Side-chain replacements in an antibody Fv designed against a DUF1488 family protein

The target was a DUF1488 family protein from Hyphomicrobiales: MSEVIDDATSAAGYKFDLFDAETKEIVKVFATRDALQKAVAIGDTERSFDLVLIEAANAKFGRGELEEDGLILIKPGDLPD

The starting Fv, with heavy (HC) and light (LC) chains each numbered sequentially, was: VH: EVQLVESGGGLVQPGGSLRLSCAASGFTISSDLMSWVRQAPGKGLEWVSVILPGGTTYYADSVKGRFTISRHNSKNTLYLQMNSLRAEDTAVYYCARGWMVFDVWGQGTTVTVSS VL: DIVMTQSPSFLSASVGDRVTITCRASQGINEFALAWYQQKPGKAPKLLIYAGDSLHSGVPSRFSGSGSGTEFTLTISSLQPEDFATYYCQQYDDLTPLTFGQGTKLEIK

All structures and binding changes were computed from predicted interfaces, not measured.

The first mutant, HC G54R, replaced a CDR-H2 glycine that had no stable contact with the target. On a quick computational pass, it seemed to hurt binding severely. No reliable binding geometry emerged to explain why, and the starting design remained the template for further replacements.

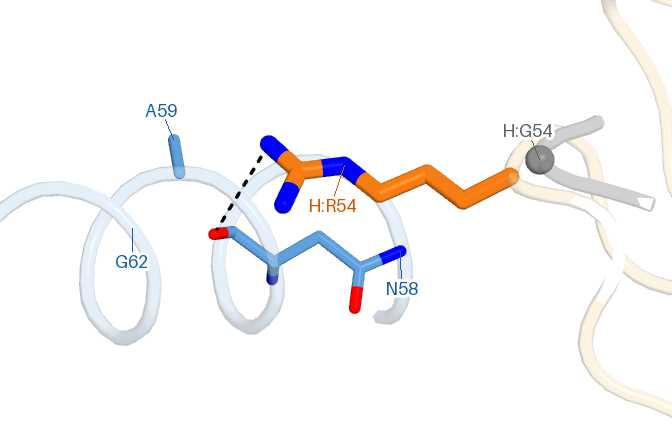
HC G54R near target Asn58, Ala59 and Gly62, with the old residue gray, the new one orange and target residues blue. In every panel, a dashed line is a polar contact in that particular model; the discussion ignores those that don't recur across predictions.

In HC T56I/LC N30S, the original CDR-H2 threonine grazed target Phe19, while the CDR-L1 asparagine lay against target Tyr14 and hydrogen-bonded to the Gly13 backbone. Predicted affinity improved, and this mutant became the template. HC Ile56 packed against target Phe19, LC Ser30 kept the hydrogen bond, and HC Met100 reached target Leu53. Better hydrophobic packing may have helped, although neither replacement was tested alone.

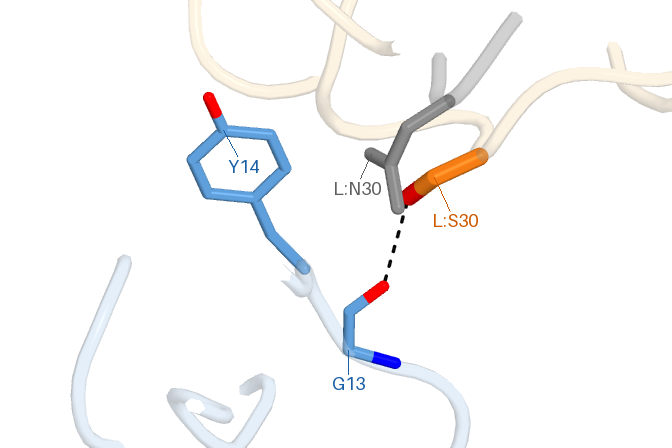
LC N30S beside target Gly13 and Tyr14.

LC H56K changed a CDR-L2 histidine with no persistent target contact. The result was a better predicted binder, which was carried forward. The lysine only brushed target Gly43 and Asp44, so attraction to the acidic loop was a likelier cause than packing.

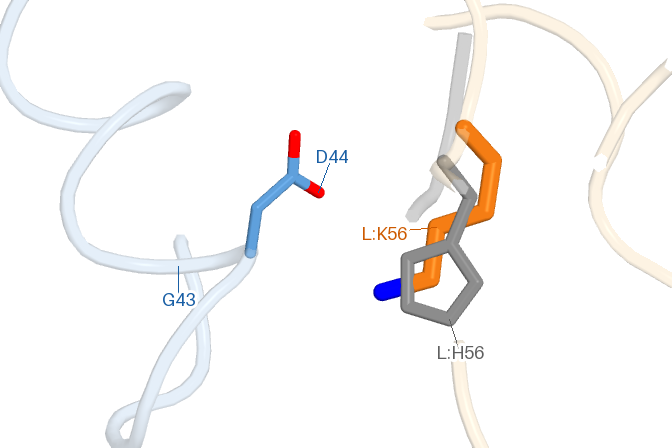
LC H56K beside target Gly43 and Asp44.

HC M100K/LC K56N replaced that lysine and a CDR-H3 methionine nestled among target Tyr14, Phe16, Asp50, Leu53 and Ile54. Computationally, this mutant bound far less favorably than the template. It could not be placed reliably on the target. Burying a charge in a largely hydrophobic site was a plausible cause, perhaps compounded by losing LC Lys56.

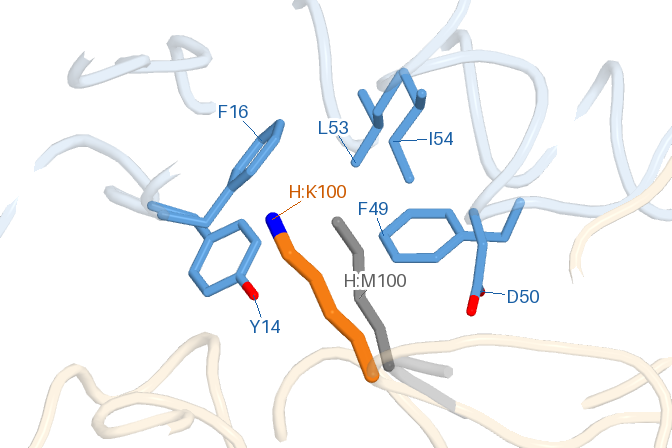
HC M100K laid onto the template's pose, among target Tyr14, Phe16, Asp50, Leu53 and Ile54.

HC G98A added a methyl group to a CDR-H3 glycine that lightly touched target Asp50. The target was expected to be bound about as well as by the template, which was retained. The alanine packed against Asp50 and HC Asp32 gained a hydrogen bond to the target Ser48 backbone, but HC Met100 lost target Leu53, possibly offsetting the gains.

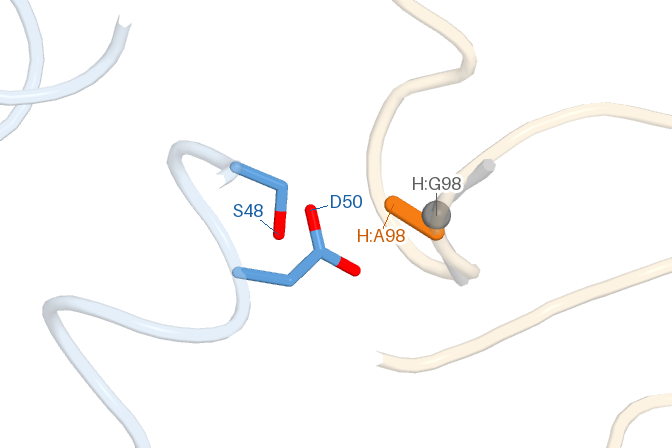
HC G98A beside target Ser48 and Asp50.

LC S30H/F32M altered the serine bonded to the target Gly13 backbone and a CDR-L1 phenylalanine resting on target Ala12, Gly13, Arg33 and Leu36. Next to the template, this mutant was predicted to bind far worse. No credible complex was obtained. The flexible methionine may have substituted poorly for a flat ring, or the histidine may have crowded the backbone.

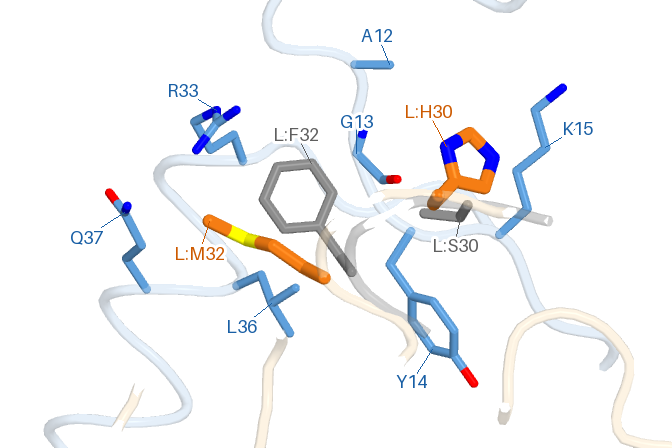
LC S30H/F32M with target Ala12, Gly13, Tyr14, Arg33 and Leu36.

HC S31E/V101S replaced a CDR-H1 serine that skimmed target Leu51 and a CDR-H3 valine packed against target Phe49. In the model, the pair seemed to hurt binding badly. The Fv shifted, HC Ser101 merely grazed target Asp50, and HC Asp32 lost target Ser48 and Leu51. HC Glu31 still skimmed Leu51. Losing the valine's nonpolar support may have contributed, but its effect was not isolated.

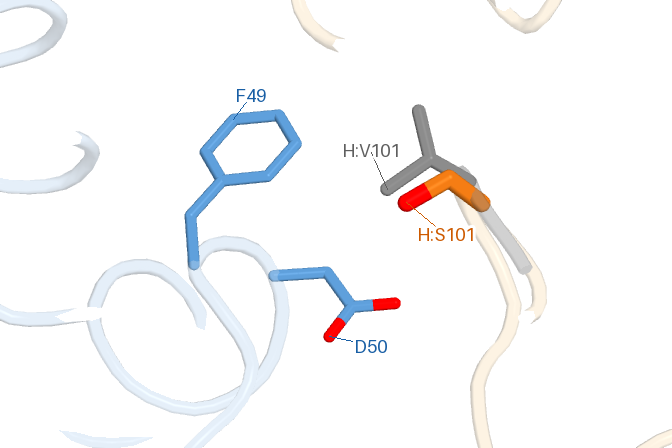
HC V101S beside target Phe49 and Asp50.

HC G54R/LC P97S combined the earlier glycine replacement with one in CDR-L3; neither original residue contacted the target consistently. Computed affinity improved, and the mutant became the template. HC Arg54 just reached target Asn58, and LC Ser97 made no stable contact, but nearby LC Leu95 now packed against target Phe16. Removing the proline may have let CDR-L3 settle differently. Since G54R alone had fared very poorly in the starting design, its effect apparently depended on LC Ser97 or the intervening replacements.

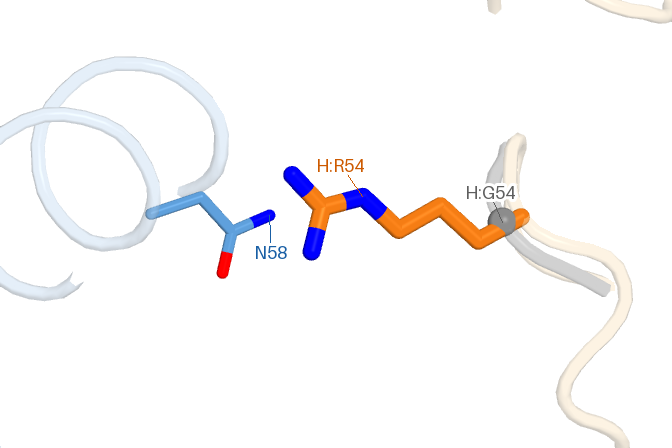
HC G54R beside target Asn58.

LC E31Q neutralized a CDR-L1 glutamate that formed a salt bridge with target Arg33. The prediction was essentially no change in binding, so the glutamate stayed. LC Gln31 and Phe32 both contacted target Ala11, and HC Arg97 hydrogen-bonded to the target Asp44 backbone, perhaps compensating for the lost bridge.

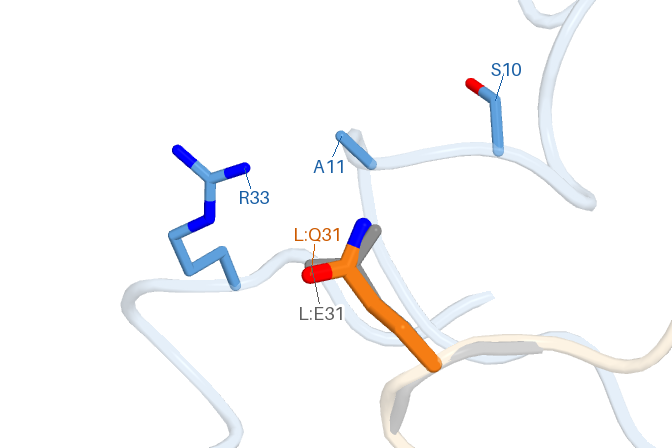
LC E31Q with target Ser10, Ala11 and Arg33.

HC F27K/LC L55Y changed residues in CDR-H1 and CDR-L2 that had no lasting target contacts. Computationally, the mutant bound comparably to the template and was not adopted. HC Lys27 formed a salt bridge with target Glu46 and a hydrogen bond to its backbone, while LC Tyr55 brushed target Val40. The new polar contacts may only have repaid the cost of displacing water.

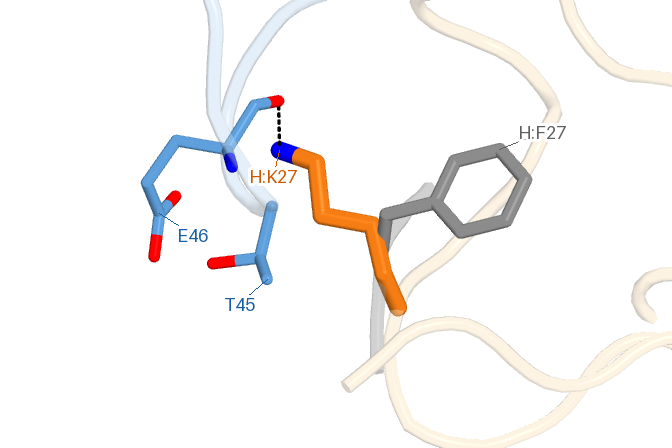
HC F27K beside target Thr45 and Glu46.

HC L33F/D103N enlarged a CDR-H1 leucine packed against target Asp50, Leu51 and Ile54, and neutralized a CDR-H3 aspartate that grazed target Ser48. The target was expected to be bound far more weakly than by the template. HC Phe33 kept the leucine's partners, but packing rearranged elsewhere: HC Met100 traded target Leu53 for Phe49, HC Arg97 lost target Ser48, and LC Ala51 lost target Phe49. Either the added bulk or the lost charge could have disturbed the fit.

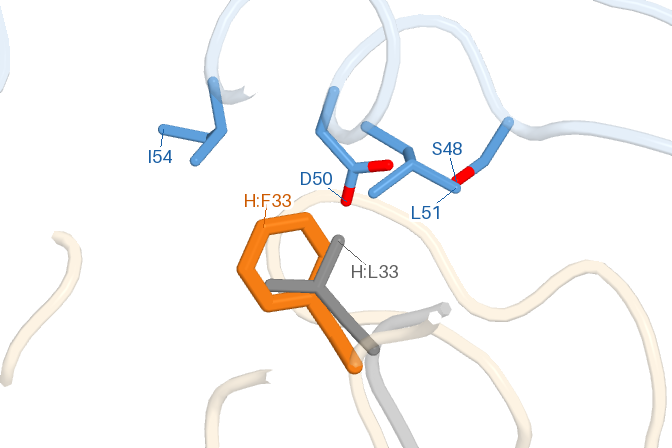
HC L33F with target Ser48, Asp50, Leu51 and Ile54.

HC F27K was then tested alone, again replacing a phenylalanine without a steady target partner. The mutant and the template were predicted to bind about equally well, and the template was kept. The lysine bonded to the target Glu46 backbone without a salt bridge, while HC Asp32 lost target Leu51. Reaching Glu46 from here again appeared to offer little.

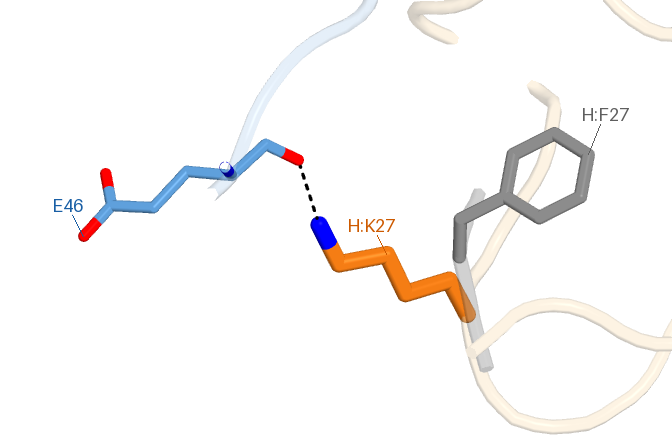
HC F27K beside target Glu46.

HC D32L/LC A33M replaced an aspartate that hydrogen-bonded to target Ser48 and leaned on Leu51, together with an alanine set against target Tyr14. The calculation suggested that the pair hurt binding greatly. With no dependable complex to inspect, a lost hydrogen bond and crowding at Tyr14 both remained plausible causes.

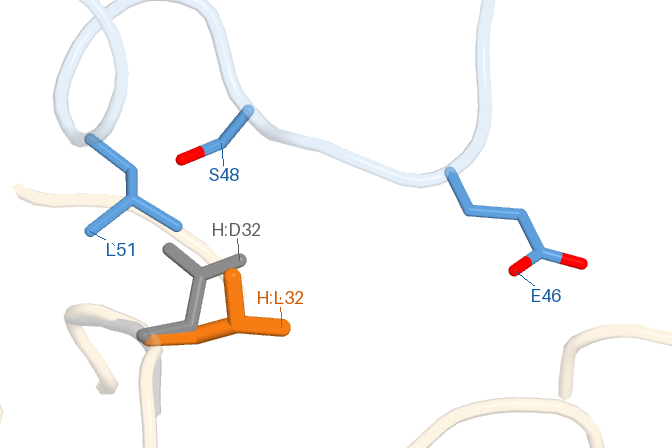
HC D32L laid onto the template's pose, with target Glu46, Ser48 and Leu51.

HC L33N/LC F32K put polar side chains in place of the leucine on target Asp50, Leu51 and Ile54 and the phenylalanine on target Ala12, Gly13, Arg33 and Leu36. Predicted affinity was severely compromised, and the binding geometry was unresolved. Both replacements probably sacrificed nonpolar packing, and target Arg33 may have repelled the lysine.

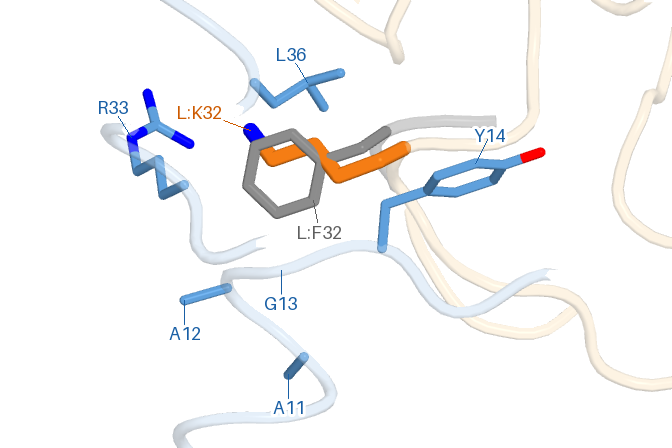
LC F32K with target Ala12, Gly13, Arg33 and Leu36.

HC L33I/LC A33L exchanged the same leucine for its isomer and enlarged the alanine facing target Tyr14. This gave a much worse predicted binder, with no well-defined placement. Both positions stayed hydrophobic, which pointed to shape: isoleucine branches closer to the backbone, and leucine may not have fitted beside Tyr14.

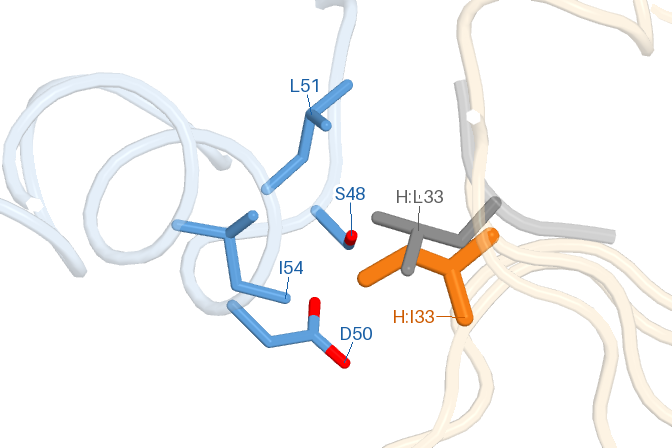
HC L33I with target Ser48, Asp50, Leu51 and Ile54.

HC R54Y/LC S57P replaced the arginine that brushed target Asn58 and a CDR-L2 serine in slight contact with target Asp44. Computationally, the mutant bound less favorably than the template. LC Pro57 packed against Asp44, but HC Tyr54 found no stable partner and HC Arg97 lost target Ser48. Removing a positive charge near an acidic target, or stiffening CDR-L2, may have been responsible.

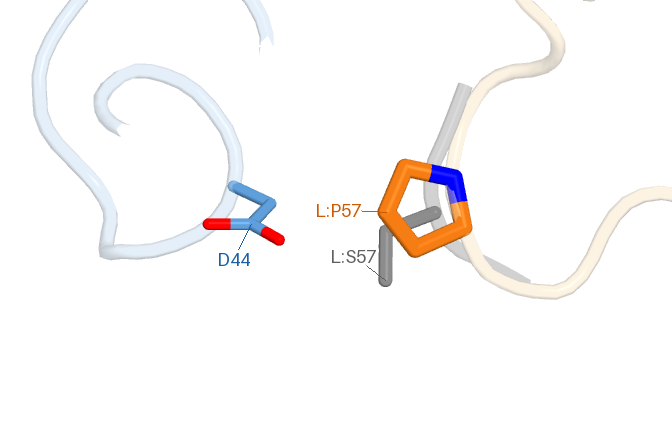
LC S57P beside target Asp44.

LC F32P removed the aromatic ring lying across target Ala12, Gly13, Arg33 and Leu36. Following this replacement, the target was expected to be bound far less well than by the template. No trustworthy complex emerged. Proline probably covered too little of this surface and may also have distorted CDR-L1.

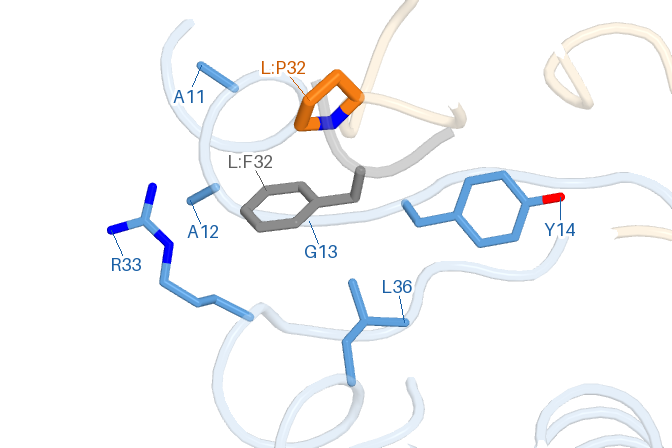
LC F32P laid onto the template's pose, with target Ala12, Gly13, Arg33 and Leu36.

The best design carried HC G54R/T56I and LC N30S/H56K/P97S. Its interface was modelled with confidence, and it was predicted to bind far better than the starting Fv. Its sequence was: VH: EVQLVESGGGLVQPGGSLRLSCAASGFTISSDLMSWVRQAPGKGLEWVSVILPRGITYYADSVKGRFTISRHNSKNTLYLQMNSLRAEDTAVYYCARGWMVFDVWGQGTTVTVSS VL: DIVMTQSPSFLSASVGDRVTITCRASQGISEFALAWYQQKPGKAPKLLIYAGDSLKSGVPSRFSGSGSGTEFTLTISSLQPEDFATYYCQQYDDLTSLTFGQGTKLEIK

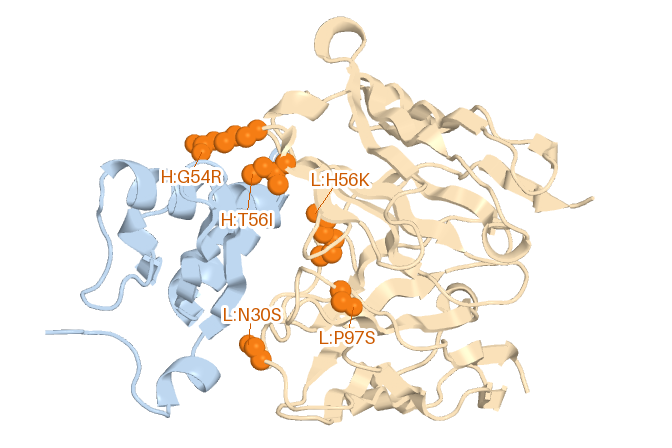
The final complex, with the target pale blue, the binder pale orange and side chains differing from the start as orange spheres.

Overall, the predictions favored a closely fitted hydrophobic center, with HC Met100 among target Tyr14, Phe16, Leu53 and Ile54, and HC Leu33 on target Leu51 and Ile54. Alongside it, they favored aromatic LC Phe32 across target Ala12, Gly13, Arg33 and Leu36, and small LC Ala33 against Tyr14. Hydrogen bonds tied the HC Trp99 and Met100 backbone to target Asp50, HC Asp32 to target Ser48, and LC Ser30 to target Gly13.

At the rim, the predictions preferred lysine to histidine at LC 56, near target Asp44. Nonpolar HC Ile56, which ended against target Ala21, was favored together with small LC Ser30, and HC Arg54 together with LC Ser97. Adding a salt bridge to target Glu46 or removing the one to Arg33 made little predicted difference. The clearest replacement to avoid was proline at LC 32. On the evidence of paired replacements only, the predictions also disfavored a positive charge at HC 100, polar or reshaped side chains at HC 33, methionine or lysine at LC 32, bulk at LC 33, and loss of HC Asp32 or Val101.